Client: Which surface of the target does this minibinder cover?

Consultant: A patch of helices and adjoining loops on a bacterial M48 family peptidase. Every structure and outcome here is computed, and none is measured.

Client: Here is the target: MLRREKPRREFVNGQGFLYLGRSYRLRYVDGNGAAVSPKGRQGLALCLKNGYFELDEARKESARRHFVSWYTQKTEDKLRERIPRYDKRIGVKVEKFRVSSLGHRWASLSRNKVVNFNWRSVMAPIWVFDYILVHEMAHMIEKPHSRRFRQIISRVIPDYEEHVRWLSENGAELDL

And the starting binder: SLLDQLEALVEYAAQGGGPASPDEFSPEAIEEILRAALREPSEDPYRRKLDDLRRIARRARGTDDPVLRVIARVLR

Backbone model:
């Protein structure tokens, strides 16, 4: 069995990184007082500003960690924003969610009804992110992937099959 | 129906697998579903869903998910 290696990113100036289905280039900023972290309400070293991801060059060696922290926070923010769009329509209440790595999974539903999301999920277009969310919310009602499960989803995302196809075609690109 | 079963596999696989209904798919049933779908003529609903499963399973080859492992093995 061949050993699987993750794609290696070097986090170089000008490299593209996905957010909500769009690619934004990384731009290192001069350490001449151009700090990003004091502006962050979330305490993040990385920011997305004027169409660029900006990071102090002094933090280059930990760039991956700063991107993961940024994506984690944005996934949490999007979950708070997007859950209310669907919860009443589906007929469920999401009382708790968590964001973590989750390996190859985009999301999962814990036995105690915690919605778990991969921090990579926010790299996808918002309409795909919504499908990932609605999929797990539907499992709060219908555990198997039955016709009823699909009917729950289709009432709020009638064209969900296009969302599934997008994930199958593009999901591999949603990584660092 | 066979198409319904294939759709369930696609929905499970597209989410990347997971623990949500581990009893829903047995390895033997998954293999039978996939081999039955492969025997159907090259019709759009079966071909498209099998292609979706191939792409997803290829991405997840390092997974511990037993369903995705069977899919990857059968659809090599």
């Amino acid at each position: 069995m061949l050993r699987r290696e993750k794609p290696r990113r070097e986090f170089v100036n000008g490299q593209g990184f996905l957010y909500l289905g769009r690619s934004y280039r990384l731009r290192y900023v001069d350490g001449n007082g151009a700090a990003v972290s004091p502006k962050g309400r979330q305490g993040l070293a990385l920011c997305l500003k004027n169409g660029y991801f900006e990071l102090d060059e002094a933090r280059k060696e930990s760039a991956r960690r700063h991107f993961v922290s940024w994506y984690t926070q944005k996934t949490e923010d999007k979950l708070r924003e997007r859950i209310p769009r669907y919860d009443k329509r589906i007929g469920v209440k999401v009382e708790k969610f968590r964001v973590s790595s989750l390996g190859h999974r985009w999301a999962s539903l814990s036995r105690n009804k915690v919605v778990n999301f991969n921090w990579r999920s926010v790299m996808a277009p918002i309409w795909v992110f919504d499908y990932i969310l609605v999929h797990e919310m539907a499992h709060m009602i219908e555990k198997p992937h039955s016709r009823r499960f699909r009917q729950i989803i289709s009432r709020v995302i009638p064209d969900y099959e296009e969302h599934v196809r997008w994930l199958s075609e593009n999901g591999a690109e949603l990584d660092l | 129906s066979l198409l319904d079963q294939l759709e369930a596999l696609v929905e499970y696989a597209a989410q990347g697998g997971g623990p949500a209904s581990p009893d829903e798919f047995s390895p033997e049933a998954i293999e039978e579903i996939l081999r039955a779908a492969l025997r159907e003529p090259s019709e759009d609903p079966y071909r498209r869903k099998l292609d979706d499963l191939r792409r997803i399973a290829r991405r997840a080859r390092g997974t511990d998910d037993p369903v995705l492992r069977v899919i990857a093995r059968v659809l090599r």

The binder has 76 residues, so higher numbers belong to the target. How does the candidate Y12->R/I56->Y fare?

Consultant: It ranks far worse than the start. Y12 in binder helix 1 rests against target H145, and I56 in helix 3 against S168. The candidate has no reliable pose, so neither mutation can be singled out.

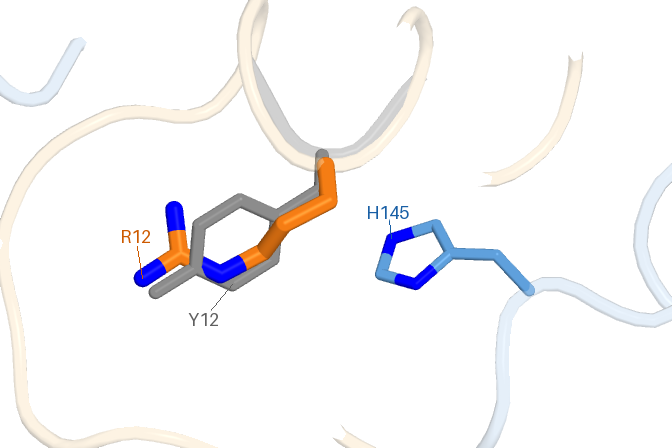
Y12->R beside H145, overlaid on the earlier pose, with the old side chain gray, the new one orange and target residues blue. Throughout, dashed lines are the polar contacts of just the one model drawn; the text goes by what most predictions agree on, which may be fewer bonds.

Client: What about A8->S/Q15->F/G18->A?

Consultant: It ranks about level, so the start stays. In helix 1, S8 adds hydrogen bonds to R150 and the H145 backbone. F15 trades glutamine's bonds to E136 and the I132 backbone for broader packing that includes W106, A107 and Y131. E11 loses its salt bridge to R150, so gains and losses may cancel.

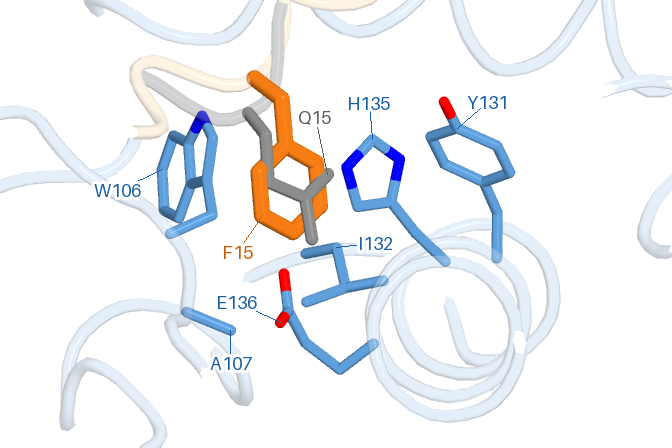
Q15->F among W106, A107, Y131, I132, H135 and E136.

Client: And E11->S/A14->D/Q15->L, all in helix 1?

Consultant: That is predicted to be severely damaging, with no dependable pose. Serine is probably too short to replace E11 against H145, F149 and R150. Leucine cannot make Q15's side-chain hydrogen bonds, and aspartate would put charge near hydrophobic V164 and L167.

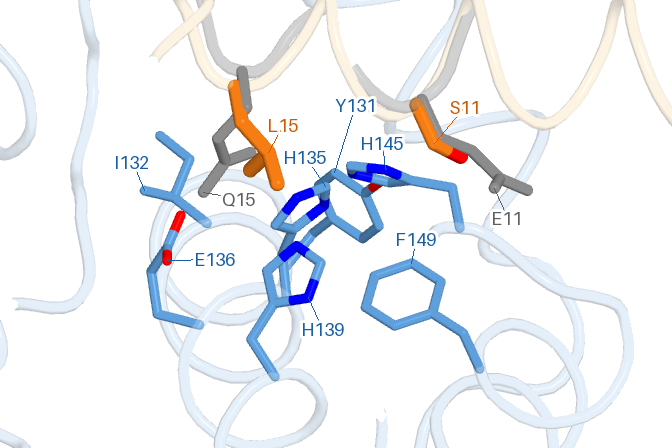
Q15->L/E11->S overlaid on the earlier pose, near I132, H135, E136 and H145.

Client: How does A14->Q/R55->L do?

Consultant: It ranks far worse. A14 only grazes the target, while R55 in helix 3 lies along S168 and E169. Leucine may suit that polar patch poorly, but no trustworthy pose emerges to separate the mutations.

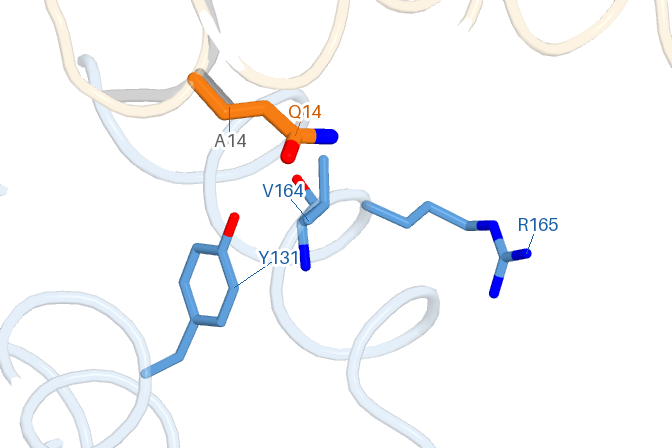
A14->Q overlaid on the earlier pose, near Y131, V164 and R165.

Client: What of D4->W/E11->F/Q15->Y?

Consultant: It is expected to reduce affinity sharply, and the binder cannot be placed with confidence. D4 in helix 1 forms salt bridges with R147 and R150, and E11 with R150. Aromatic rings forfeit those pairings and may crowd the site.

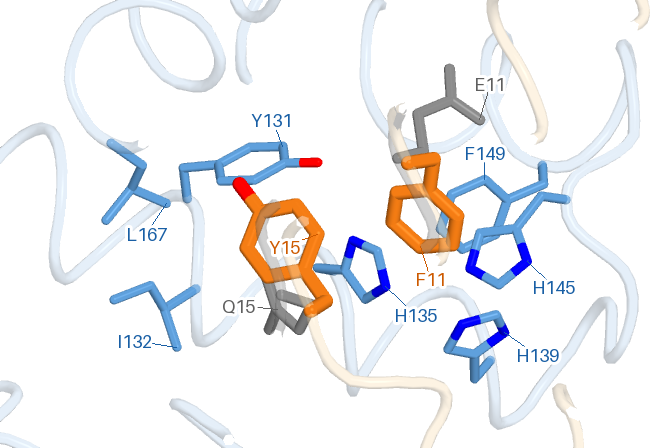
Q15->Y/E11->F overlaid on the earlier pose, near Y131, H135, H145 and F149.

Client: And I56->T alone?

Consultant: It is predicted to destabilize the complex greatly, leaving no credible pose. Threonine is smaller, more polar and less suited to helices, so it might disturb helix 3. Isoleucine's contact with S168 hardly explains so large an effect.

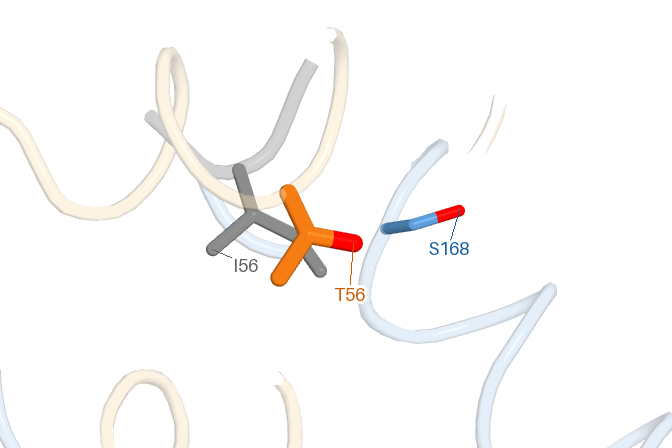
I56->T overlaid on the earlier pose, beside S168.

Client: What happens with A14->Q/Q15->F?

Consultant: The modelled interface improves, making this the best design so far. Q14 reaches L167 and S168, and its backbone bonds to that of W106. F15 nestles against W106, A107, Y131, I132 and H135, a largely aromatic and hydrophobic pocket that plausibly suits its ring. Both mutations appear in earlier candidates that bring no gain, so context seems to matter.

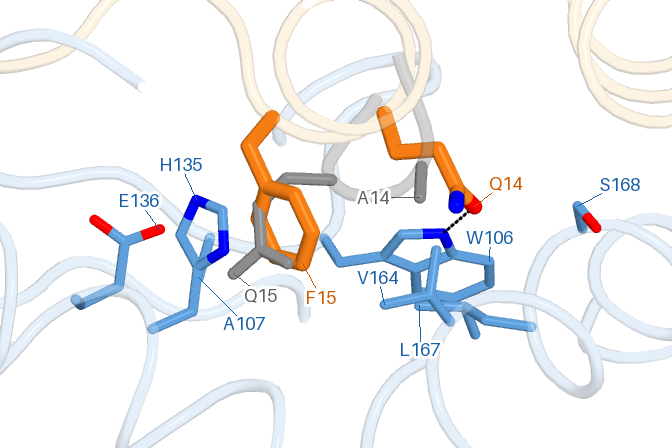
Q15->F/A14->Q with W106, A107, H135, L167 and S168.

Client: Building on that, L3->E/E7->Q/E11->L?

Consultant: It is predicted to be tolerated, without a gain, and is not kept. Position 3 stays off the interface. Q7 touches R150 without glutamate's salt bridge, while L11 extends its packing to F149 and V164. That may offset the loss of backbone bonds to H104 and W106.

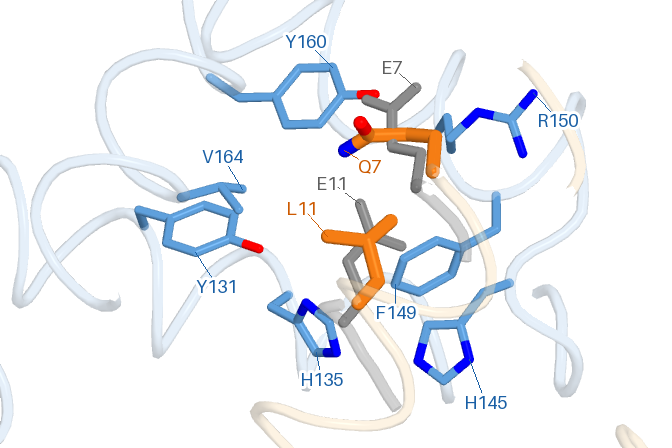
E11->L/E7->Q with H135, H145, F149, R150 and V164.

Client: And G18->A, in the loop after helix 1?

Consultant: This ranks worse. Glycine skims H139, K143 and H145, whereas alanine makes no lasting contact. P19 also leaves L109, and E24 loses part of its hold on H145, suggesting that the methyl group shifts the loop without compensation.

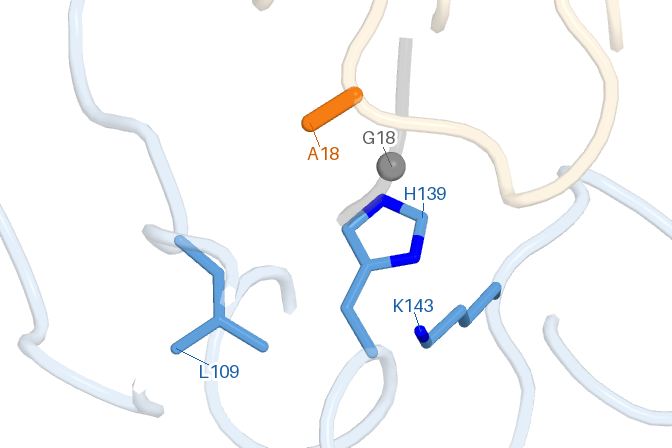
G18->A near L109, H139 and K143.

Client: How about G18->N/R48->D/L68->N?

Consultant: It is predicted to be advantageous, and all three carry forward. N18 hydrogen-bonds to the K143 backbone and leans on H145. In helix 3, D48 turns a like-charge encounter with R165 into a salt bridge, while N68 in helix 4 largely gives up leucine's contact with H104. E11 also gains hydrogen bonds to Y131 and H135. No single mutation can take the credit.

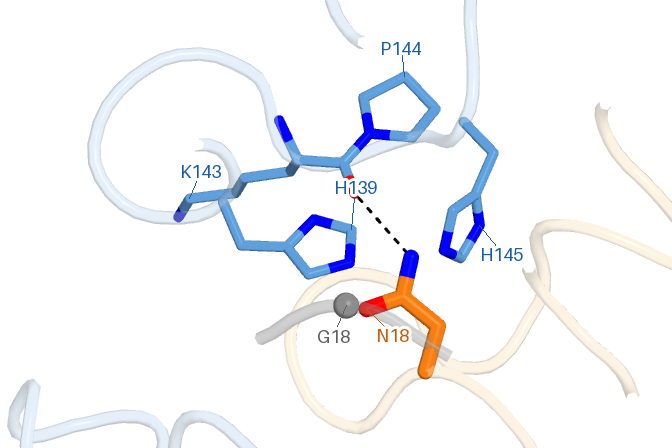
G18->N with H139, K143, P144 and H145.

Client: What does E24->D do?

Consultant: The modelled interface deteriorates badly. This loop residue keeps its hydrogen bonds to H145 and its contact with P144, but no longer lies against H145. E11 also loses its bonds to Y131 and H135. Perhaps the shorter side chain pulls the binder out of position.

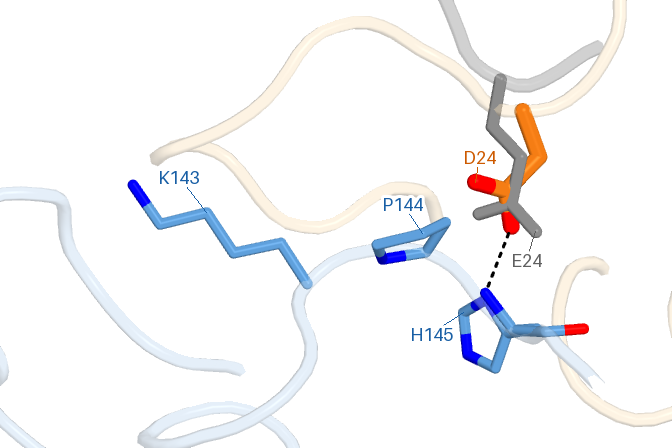
E24->D with K143, P144 and H145.

Client: And V10->I/I56->D/G62->A?

Consultant: That candidate ranks far worse. Positions 10 and 62 hardly engage the target before or after. D56 gains a hydrogen bond to S168, but D52 loses its own. Acids one helical turn apart may repel, and, as with threonine, losing hydrophobic bulk at 56 may be costly.

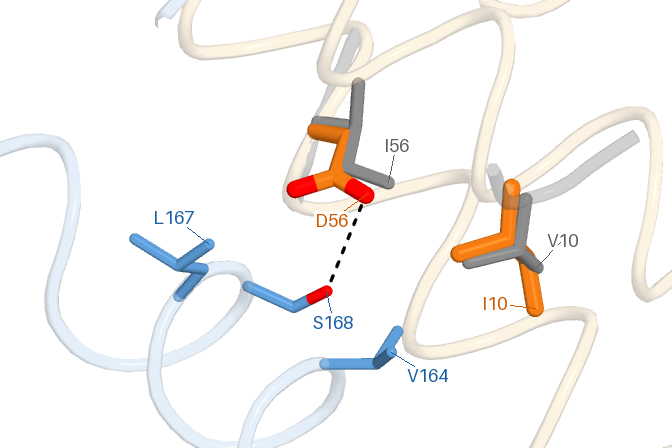
I56->D/V10->I with V164, L167 and S168.

Client: What about E7->R, in helix 1?

Consultant: It is expected to enhance affinity and becomes the best design so far. E7 pairs with R150 but sits near the like-charged E161. Arginine forms a salt bridge with E161 instead and still lies against R150, apparently a better charge match. E11 also gains a hydrogen bond to Y160.

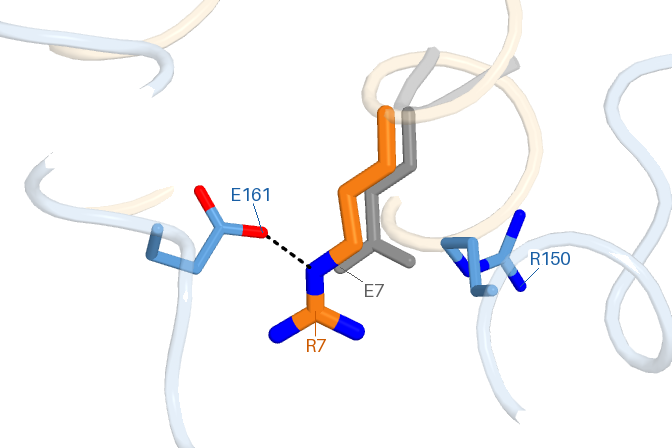
E7->R with R150 and E161.

Client: How does A8->S/D48->E/N68->D compare?

Consultant: It ranks worse. S8 again bonds to H145 and R150, E48 keeps the R165 salt bridge, and D68 bonds to H104. Against that, E11 no longer packs against Y160, Q14 leaves S168, and G16 loses its backbone bond to R105. Those losses may outweigh the additions.

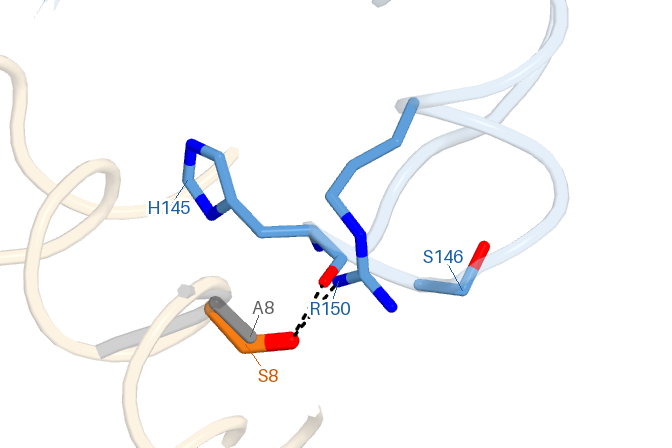
A8->S with H145, S146 and R150.

Client: And E11->L/D48->E?

Consultant: It is predicted to destabilize the complex, and the binder sits differently. L11 lies against V164 and S168, while E48 has no stable partner. Leucine is tolerated earlier, but E11 now hydrogen-bonds to Y131, H135 and Y160, so there is probably more to lose. E48 may contribute too.

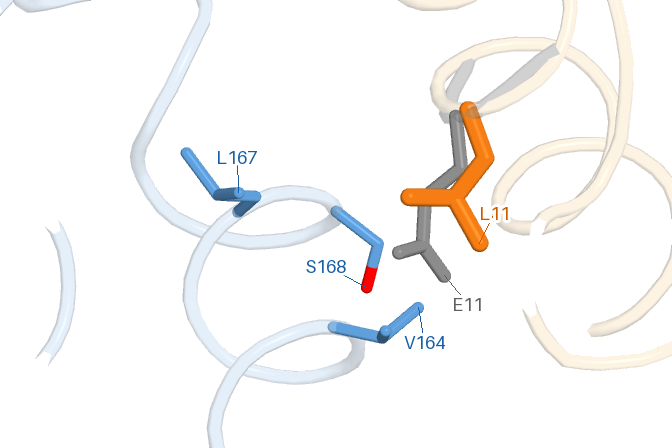
E11->L near V164, L167 and S168, with the old binder overlaid on the new pose.

Client: Which design is best overall?

Consultant: The one carrying E7->R/A14->Q/Q15->F/G18->N/R48->D/L68->N, which ranks far better than the start and has a confidently predicted interface.

Its sequence is: SLLDQLRALVEYAQFGGNPASPDEFSPEAIEEILRAALREPSEDPYRDKLDDLRRIARRARGTDDPVNRVIARVLR

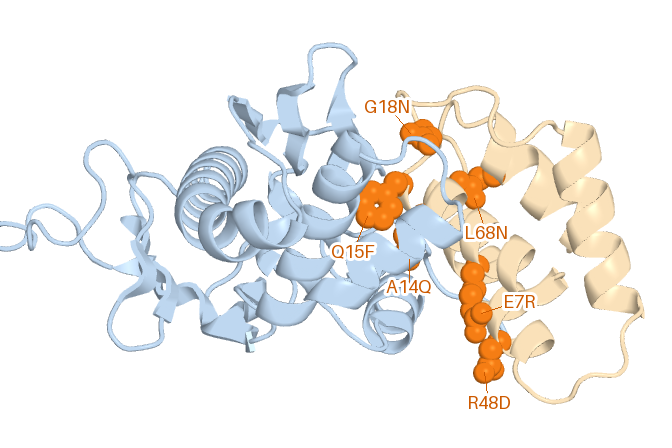
The final complex, with the target pale blue, the binder pale orange and side chains that differ from the start as orange spheres.

Client: So what does this target want from a binder?

Consultant: The predictions favor a helix 1 with phenylalanine at 15 in the pocket around W106 and Y131, glutamine at 14 reaching L167 and S168, and glutamate at 11 bonding to Y131, H135 and Y160. Around it, they favor matched charges: D4 by R147 and R150, R7 by E161, and D48 by R165. In the loop, they favor asparagine at 18 and the full reach of glutamate at 24, holding the stretch from K143 to H145. Helix 3 does best with isoleucine at 56 against S168.

They argue against shortening E24, putting alanine at 18 or polar residues at 56, and replacing several polar contacts of helix 1 with aromatic rings at once. Extra hydrogen bonds appear to offer little when existing contacts are lost in exchange.